How can a nanobody hold a surface that mixes aromatic rings, charged side chains and polar backbone? That is the problem posed by this cytochrome c oxidase subunit from Pancrustacea, where the site spans both helices and loops.

Target sequence: MSPSVDSKEEIQFRTAPFDPRFPNTNQTRYCYTSFLDYHRCQKARGTDYEPCQYFKRVYTSMCPNAWVEKWNTQIEEGTFAGKI

Starting nanobody: QVQLVESGGGLVQPGGSLRLSCAASGFEDEGLLPDYMGWFRQAPGQGLEAVAAILFFNGKTYYADSVKGRFTISRDNSKNTLYLQMNSLRAEDTAVYYCAAEAFDMVDPDDVFDYWGQGTLVTVSS

Backbone model:
Amino acid sequence: MSPSVDSKEEIQFRTAPFDPRFPNTNQTRYCYTSFLDYHRCQKARGTDYEPCQYFKRVYTSMCPNAWVEKWNTQIEEGTFAGKI
Amino acid sequence: QVQLVESGGGLVQPGGSLRLSCAASGFEDEGLLPDYMGWFRQAPGQGLEAVAAILFFNGKTYYADSVKGRFTISRDNSKNTLYLQMNSLRAEDTAVYYCAAEAFDMVDPDDVFDYWGQGTLVTVSS
């Protein structure tokens, strides 16, 4: 476990733990954009194009399973909000 | 439209407890994916202070040092409700408490928006 900077000084100078610039505050977006990129990749290159699987490995590790299930259902139903 | 509605504020003696609630709605209808929700507070004559936050994707929580061990943030996904349990209250906790959320547009994830409730007053006084 390695804090990014001197933990004592970082805590003293950062008065709030939820500054919009938190470490990991972009992880929801990264999860979601990886999900988009997987589907965009498959649409552009075909379902047999192995390099698309990189994006699937990312979103599978990053996203809650329930979100992925919901998004996949929305894609099947044509109600998914994202551009793919 | 997105709405955040706080409740649960009031007058309490030092050492007492309060539970704040924030009912959230409208994110899905607007095509928005929340990243986190949290509580901010503003004491009279002071700037806005971050109190606690919870990330949507994994439930990780964060607290200001001034409230750590006394306040607990939690979220009920089935009700889309955020809570702040405030224990061992002190006079310096007196403030208007705001529920807030940050969400991004699912069509264009670079579009990020902040949403705020109206605030609920907590007064800690003998």

All structures and outcomes here are computed predictions, untested by experiment. Each step edits the working design, the best binder so far. Residues are numbered sequentially along each chain, not by an antibody scheme.

## Step 1: Asp35

Problem: Where does the Asp35→Glu variant land relative to the working design?

Solution: Above it in the predictions, so the edit is kept. In CDR1, Asp35 touches and hydrogen-bonds to target Thr28. Glu35 packs against target Asn26 and Thr28 and hydrogen-bonds to the backbone of Gln27, Thr28 and Arg29. The pose shifts, and the extra methylene probably brings the carboxylate within reach of these helical amides.

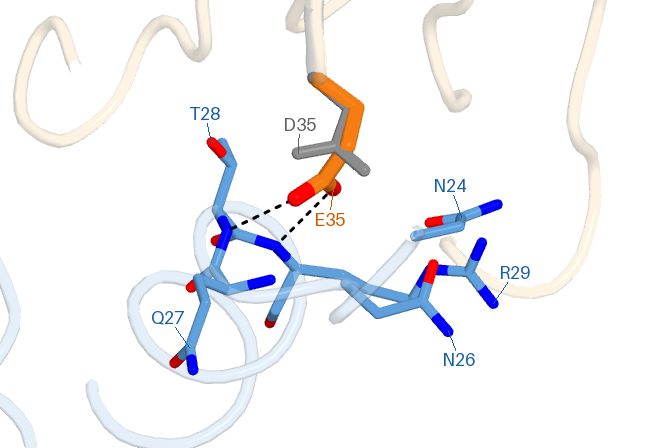
Asp35→Glu, with the old side chain gray, the new one orange and target residues, including Gln27, Thr28 and Arg29, blue. In every panel, a dashed line is a polar contact in that particular model; the description keeps to bonds found in a majority of the models.

## Step 2: Tyr62, Val107, Pro109

Problem: Do Tyr62→Asp, Val107→Leu and Pro109→Leu weaken the interaction?

Solution: Yes, severely in the model, and they are dropped. Tyr62 in CDR2 rests on target Phe22 and Pro23. In CDR3, Val107 meets target Lys83, and Pro109 meets target Tyr32, Thr33 and Leu36. The variant cannot be placed reliably, so no new contacts show which edit is responsible.

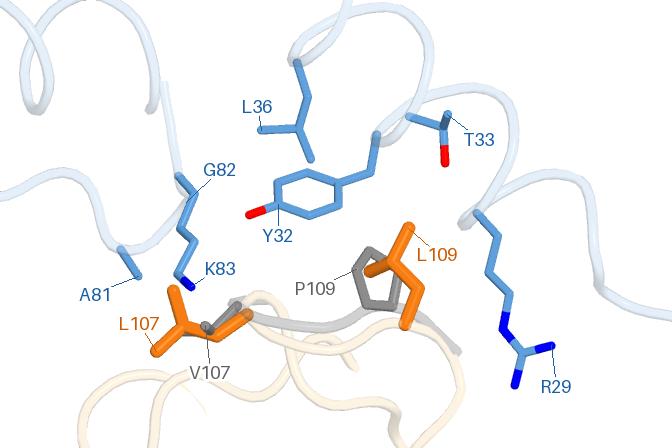
Pro109→Leu and Val107→Leu, with target Tyr32, Thr33, Leu36 and Lys83.

## Step 3: Glu102, Val107

Problem: Should we expect Glu102→Thr and Val107→Asp to leave binding intact, or change it?

Solution: Expect a change for the worse; neither CDR3 edit stays. Glu102 grazes target Asn24 and Asn26, whereas threonine makes no lasting contact. Asp107 retains valine's packing on target Lys83 and adds backbone-mediated hydrogen bonds with Arg40 and Lys83. The pose moves, and these contacts do not readily explain the decline.

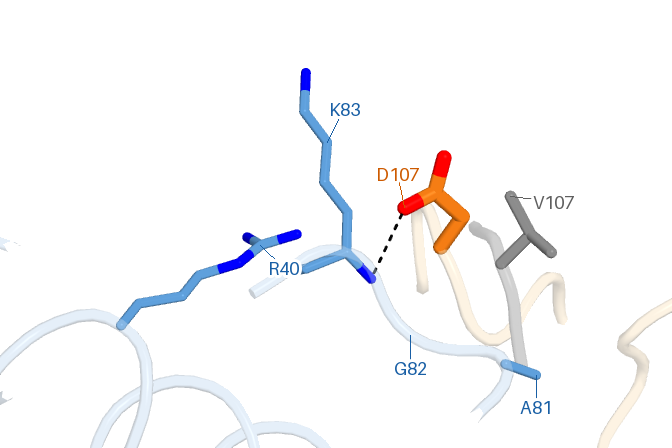
Val107→Asp, with target Arg40 and Lys83.

## Step 4: Leu33

Problem: Where does Leu33→Thr land against the working design?

Solution: Below it, as modelled, so leucine stays. From CDR1, Leu33 lies against target Thr28, Tyr32 and Trp71, while threonine only brushes Thr28. A shorter, more polar side chain seems unable to cover the two aromatic rings.

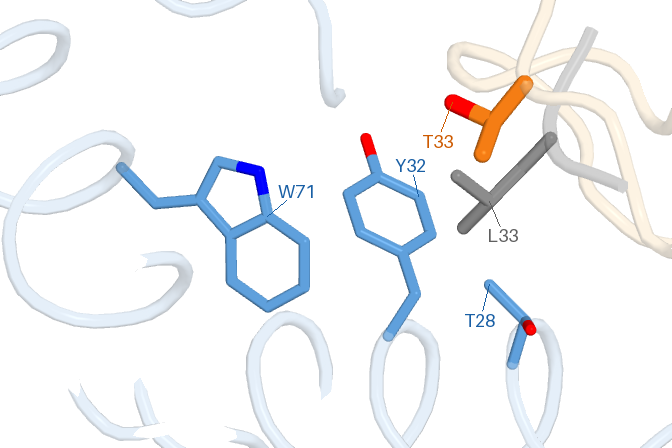
Leu33→Thr, with target Thr28, Tyr32 and Trp71.

## Step 5: Phe57

Problem: Does Phe57→Ile weaken the interaction?

Solution: No, the predicted interaction tightens, and the edit is kept. Phe57 in CDR2 contacts target Gln27 and Trp67; isoleucine holds both and adds Cys31 and Pro64. In the shifted pose, binder Asn58 also hydrogen-bonds to target Gln27. A compact, branched hydrocarbon may fit here better than a flat ring.

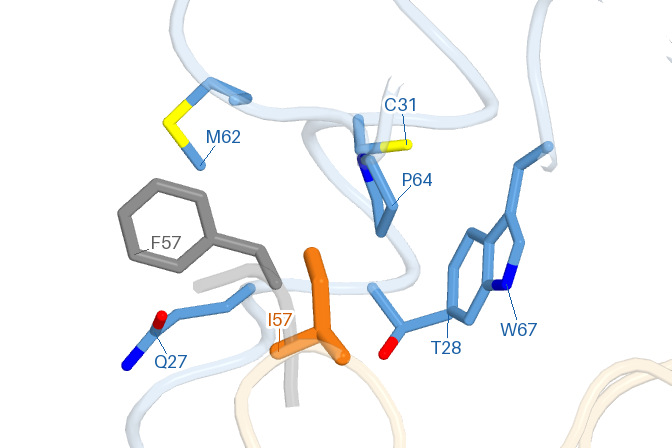
Phe57→Ile, with target Gln27, Cys31, Pro64 and Trp67.

## Step 6: Leu33, Ala53, Asp110

Problem: Should Leu33→Tyr, Ala53→Phe and Asp110→Tyr leave binding intact?

Solution: No, predicted binding is far worse, and all are discarded. Tyr33 gains a hydrogen bond to target Trp71 but loses Thr28. Phe53 in CDR2 meets target Phe22, as alanine does. Replacing Asp110 in CDR3 removes a salt bridge to target Arg29, and binder Glu28 loses its bridge to target Lys70. The lost charge pairs may matter, though no edit is isolated.

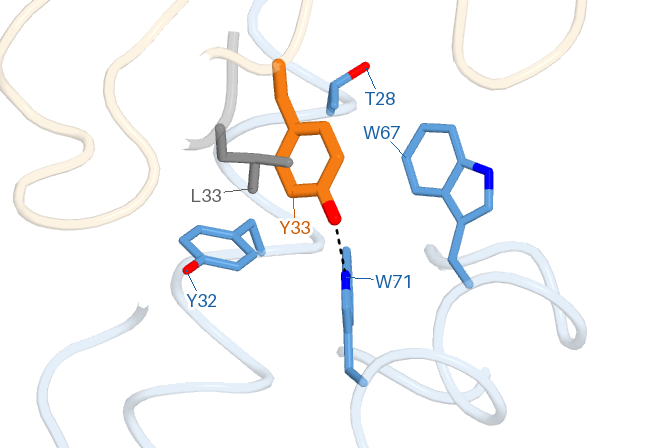
Leu33→Tyr, with target Thr28, Tyr32 and Trp71.

## Step 7: Phe56, Phe104, Pro109

Problem: Where does a variant with Phe56→Trp, Phe104→Arg and Pro109→Arg land?

Solution: By prediction, far below the working design, which stands. Phe56 in CDR2 skims target Trp67. In CDR3, Phe104 covers target Thr28, Arg29 and Tyr32, and Pro109 covers target Tyr32 and Thr33. Two positive charges near target Arg29 could be unfavorable, but without a trustworthy pose for the variant this is conjecture.

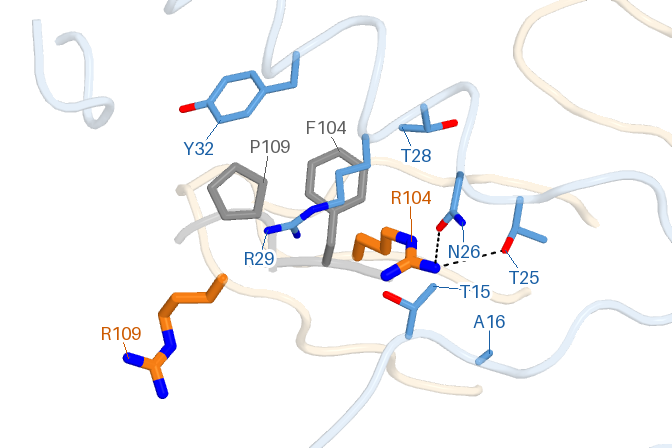
Phe104→Arg and Pro109→Arg, with target Thr28, Arg29 and Tyr32.

## Step 8: Ile57

Problem: Does Ile57→Ser weaken the interaction?

Solution: Yes, it weakens the modelled interaction, so isoleucine remains. Serine keeps target Trp67 and picks up Thr28 but gives up Gln27, Cys31 and Pro64. As the pose shifts, binder Asp110 also loses its salt bridge. Serine is probably too small and polar for this patch.

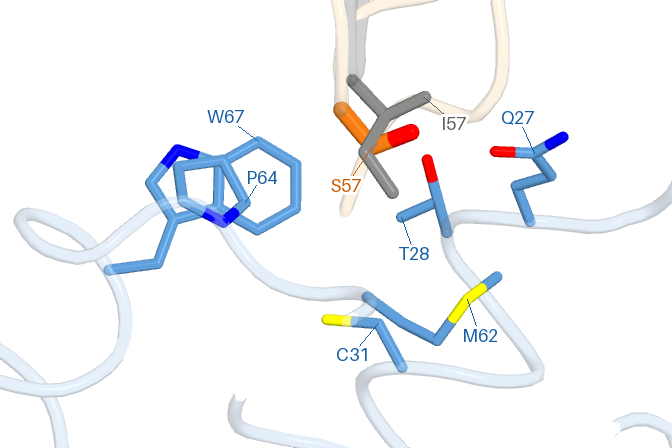
Ile57→Ser, with target Gln27, Cys31, Pro64 and Trp67.

## Step 9: Tyr36

Problem: Should we expect Tyr36→Glu to leave binding intact, or change it?

Solution: Expect it to stay about intact; the working design retains tyrosine. Tyr36 in CDR1 leans on target Pro23, while glutamate only grazes target Phe22 and Pro23. In this pose the ring apparently contributes little.

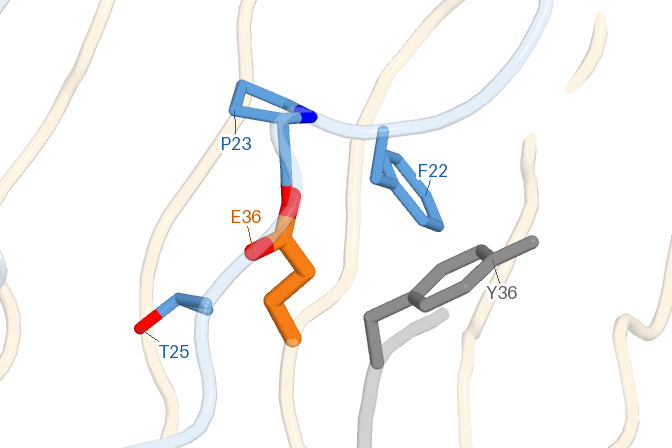
Tyr36→Glu, with target Phe22, Pro23 and Thr25.

## Step 10: Leu33, Tyr36, Met106

Problem: Where do Leu33→Ile, Tyr36→Thr and Met106→Glu place the binder?

Solution: Below the working design in the model, so none is adopted. Of leucine's partners, Ile33 keeps only target Tyr32. Thr36 trades target Pro23 for Phe18. In CDR3, Glu106 preserves the backbone hydrogen bond to target Tyr32 but loses methionine's packing there. Thinner aromatic coverage and lost salt bridges to target Lys70 and Arg29 may all contribute.

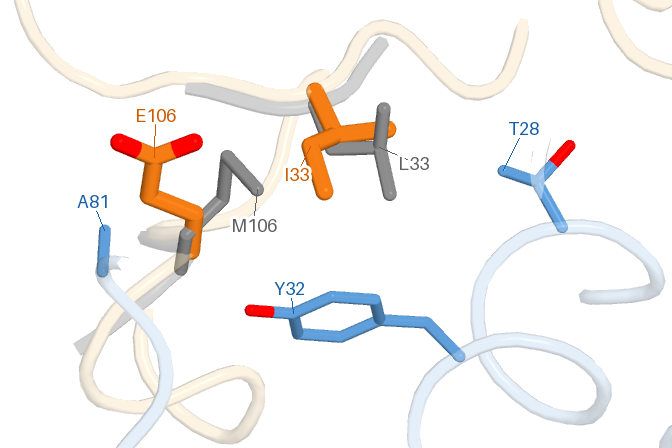
Met106→Glu and Leu33→Ile, with target Thr28, Tyr32 and Ala81.

## Step 11: Tyr36, Asn58, Asp110

Problem: Do Tyr36→Ile, Asn58→Ser and Asp110→Pro weaken the interaction?

Solution: Yes, the predicted loss is large, and they are dropped. Ile36 loosens the contact with target Pro23, while Ser58 preserves the hydrogen bond to target Gln27. Pro110 forfeits the salt bridge to target Arg29 and might distort CDR3. Binder Glu35 also loses a hydrogen bond to target Thr28, so the cause may be shared.

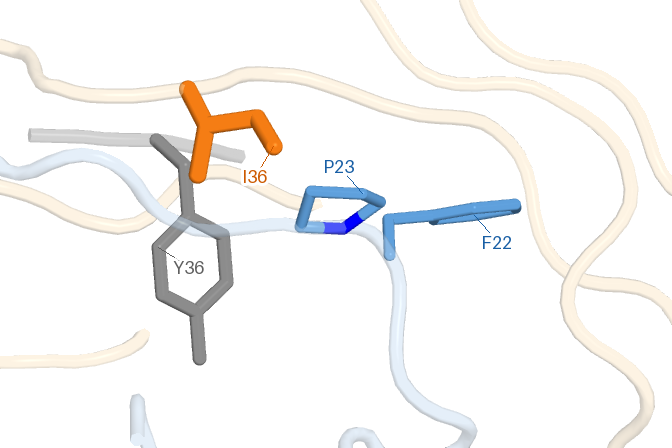
Tyr36→Ile, with target Phe22 and Pro23.

## Step 12: Val107

Problem: Should Val107→Glu leave binding intact, or change it?

Solution: It leaves computed binding essentially intact, and valine stays. Val107 rests against target Lys83, whereas glutamate only skims Ala81 and Lys83, forming no salt bridge despite the opposite charge. Valine's contact seems dispensable.

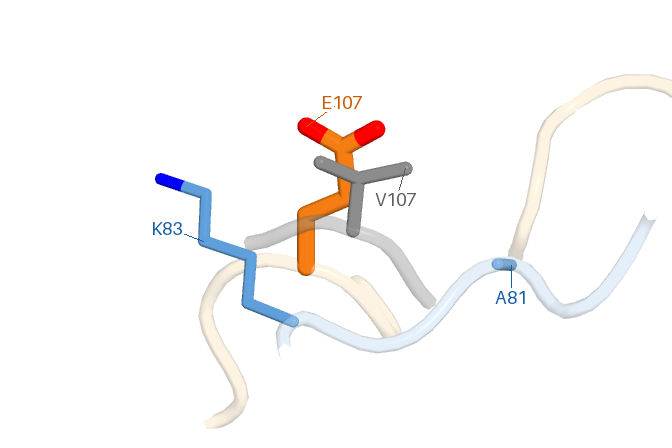
Val107→Glu, with target Ala81 and Lys83.

## Step 13: Asp29

Problem: Where does Asp29→Glu land relative to the working design?

Solution: On par in the predictions, and it is not carried forward. Neither residue at this CDR1 position holds a steady contact with the target, which probably explains why lengthening the acid matters so little.

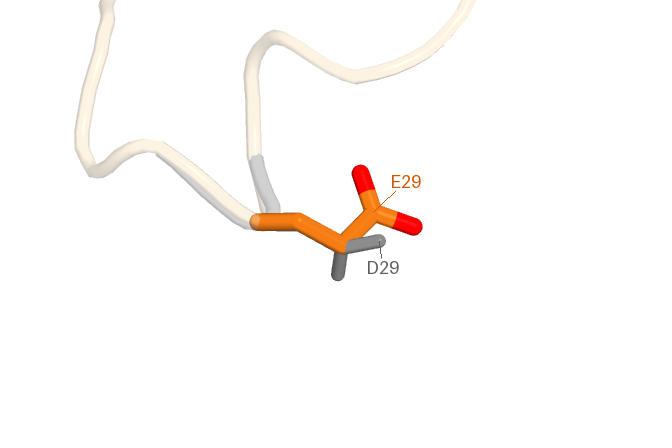
Asp29→Glu, with no target residue near enough to draw.

## Step 14: Phe56, Tyr62

Problem: Do Phe56→Ala and Tyr62→Trp weaken the interaction?

Solution: No, the modelled interaction tightens, and both CDR2 edits are kept. Binder position 56 only brushes the target before and after. Tyr62 contacts target Phe22, while Trp62 spreads across target Asp19, Arg21, Phe22 and Pro23. The broader ring plausibly suits this loop, although the two edits are not tested separately.

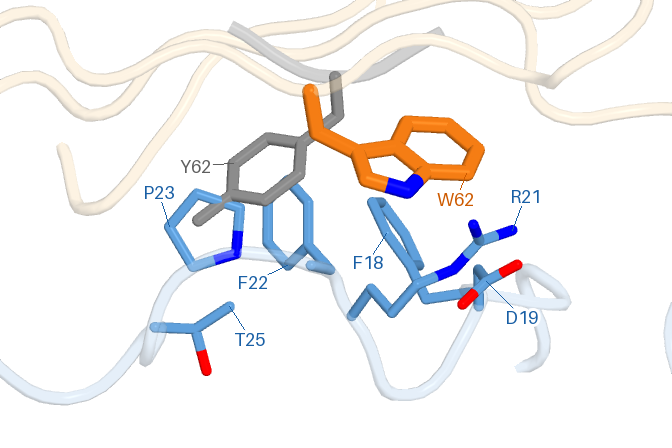
Tyr62→Trp, with target Asp19, Arg21, Phe22 and Pro23.

## Step 15: Glu35, Leu55, Asp114

Problem: Should we expect Glu35→Ile, Leu55→Gln and Asp114→Leu to change binding?

Solution: Expect a large change for the worse; all are rejected. Ile35 touches target Thr25, but its side chain cannot replace glutamate's hydrogen bonds to target Gln27, Thr28 and Arg29. Binder positions 55 in CDR2 and 114 in CDR3 make at most marginal contacts before and after. The lost hydrogen bonds are a likely cause, though not an isolated one.

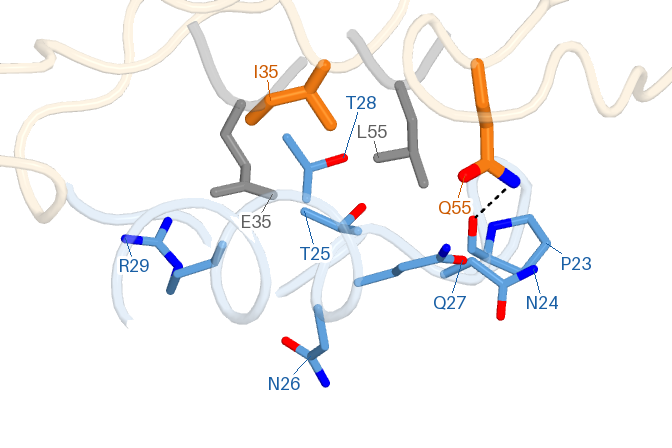
Glu35→Ile and Leu55→Gln, with target Thr25, Gln27, Thr28 and Arg29.

## Step 16: Gly31, Pro34, Asp114

Problem: Where does a variant with Gly31→Asn, Pro34→Ile and Asp114→Ser land?

Solution: Above the working design, as computed, so all three are kept. In CDR1, Asn31 reaches target Ala81, where glycine has no steady partner. Pro34 grazes target Thr28, while Ile34 forms a backbone hydrogen bond to it, perhaps because replacing proline frees an amide NH. Binder Leu33 loses its contact with that threonine. Asp114 skims target Gln12 through Thr15, and serine only Phe13. No single edit can claim the gain.

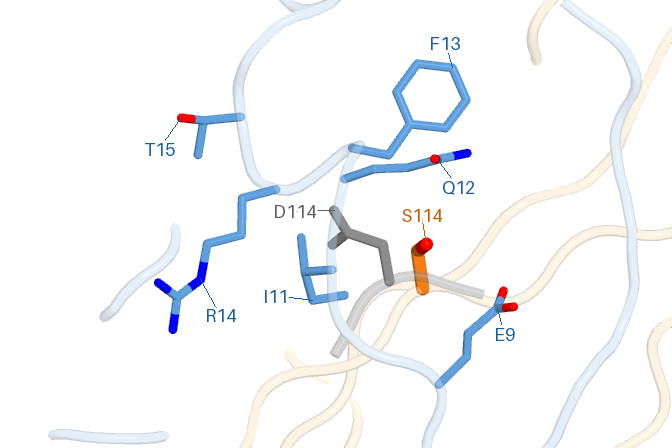
Asp114→Ser, with target Gln12, Phe13, Arg14 and Thr15.

## Step 17: Ile34

Problem: Does Ile34→Gln weaken the interaction?

Solution: No, the predicted interaction is essentially unaffected, and isoleucine stays. Both residues make the backbone hydrogen bond to target Thr28, suggesting that the main chain matters more here than the side chain.

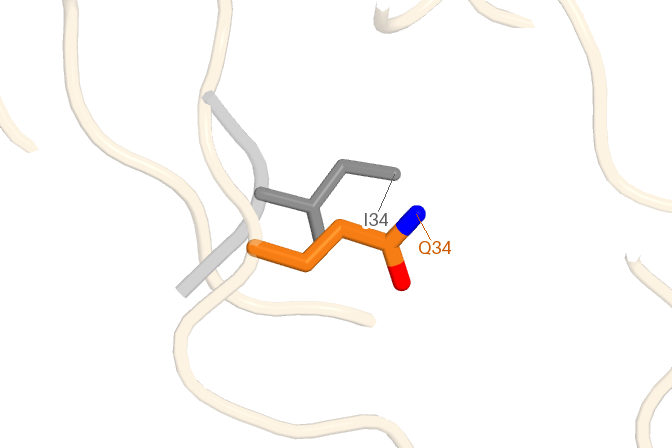
Ile34→Gln, with no target residue close enough to be drawn.

## Step 18: Tyr36

Problem: Should Tyr36→His leave binding intact, or change it?

Solution: It changes predicted binding for the worse, so tyrosine stays. Tyr36 now sits against target Phe18, Phe22 and Thr25, and histidine exchanges these for Phe13. Since glutamate is tolerated in step 9, tyrosine may matter more now that it has different neighbors.

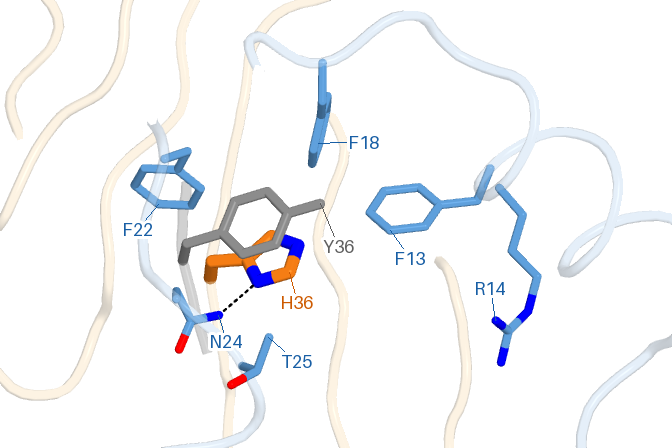
Tyr36→His, with target Phe13, Phe18, Phe22 and Thr25.

## What this target wants

The best design comes from step 16 and ranks far above the start, with a confidently predicted interface. It carries Gly31→Asn, Pro34→Ile, Asp35→Glu, Phe56→Ala, Phe57→Ile, Tyr62→Trp and Asp114→Ser.

Final nanobody: QVQLVESGGGLVQPGGSLRLSCAASGFEDENLLIEYMGWFRQAPGQGLEAVAAILAINGKTWYADSVKGRFTISRDNSKNTLYLQMNSLRAEDTAVYYCAAEAFDMVDPDDVFSYWGQGTLVTVSS

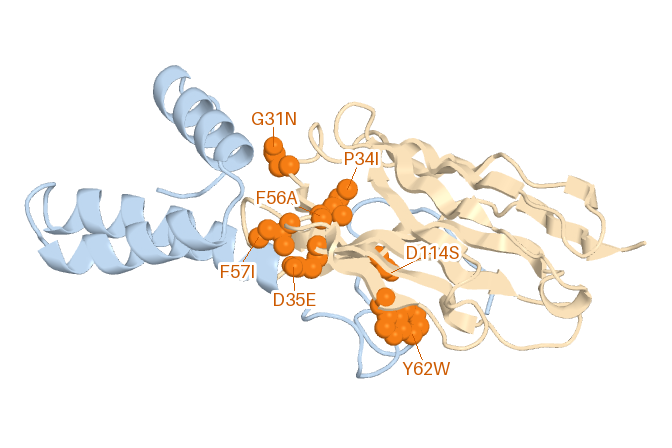
The final complex, with the target pale blue, the binder pale orange and side chains that differ from the start as orange spheres.

On the target's helices, the predictions favor a glutamate at binder position 35 to reach the backbone of target Gln27 through Arg29. They also favor aliphatic side chains nearby: leucine at 33 against target Tyr32 and Trp71, and isoleucine at 57 against target Cys31, Pro64 and Trp67. The target loop around Phe22 appears to suit broad aromatics, with tyrosine at binder position 36 and, judging from a paired edit, tryptophan at 62.

Evidence from combined edits supports keeping binder Phe104, Met106 and Pro109 as nonpolar cover for target Tyr32, along with a backbone at binder position 34 that can bond to target Thr28. It likewise favors the salt bridges from binder Asp110 to target Arg29 and from binder Glu28 to target Lys70.

Binder positions 29 and 107 tolerate glutamate without a predicted gain. The predictions argue against small polar residues at binder positions 33 and 57, histidine at 36 and, less certainly, a nonpolar residue at 35 or new charges where CDR3 covers target Tyr32.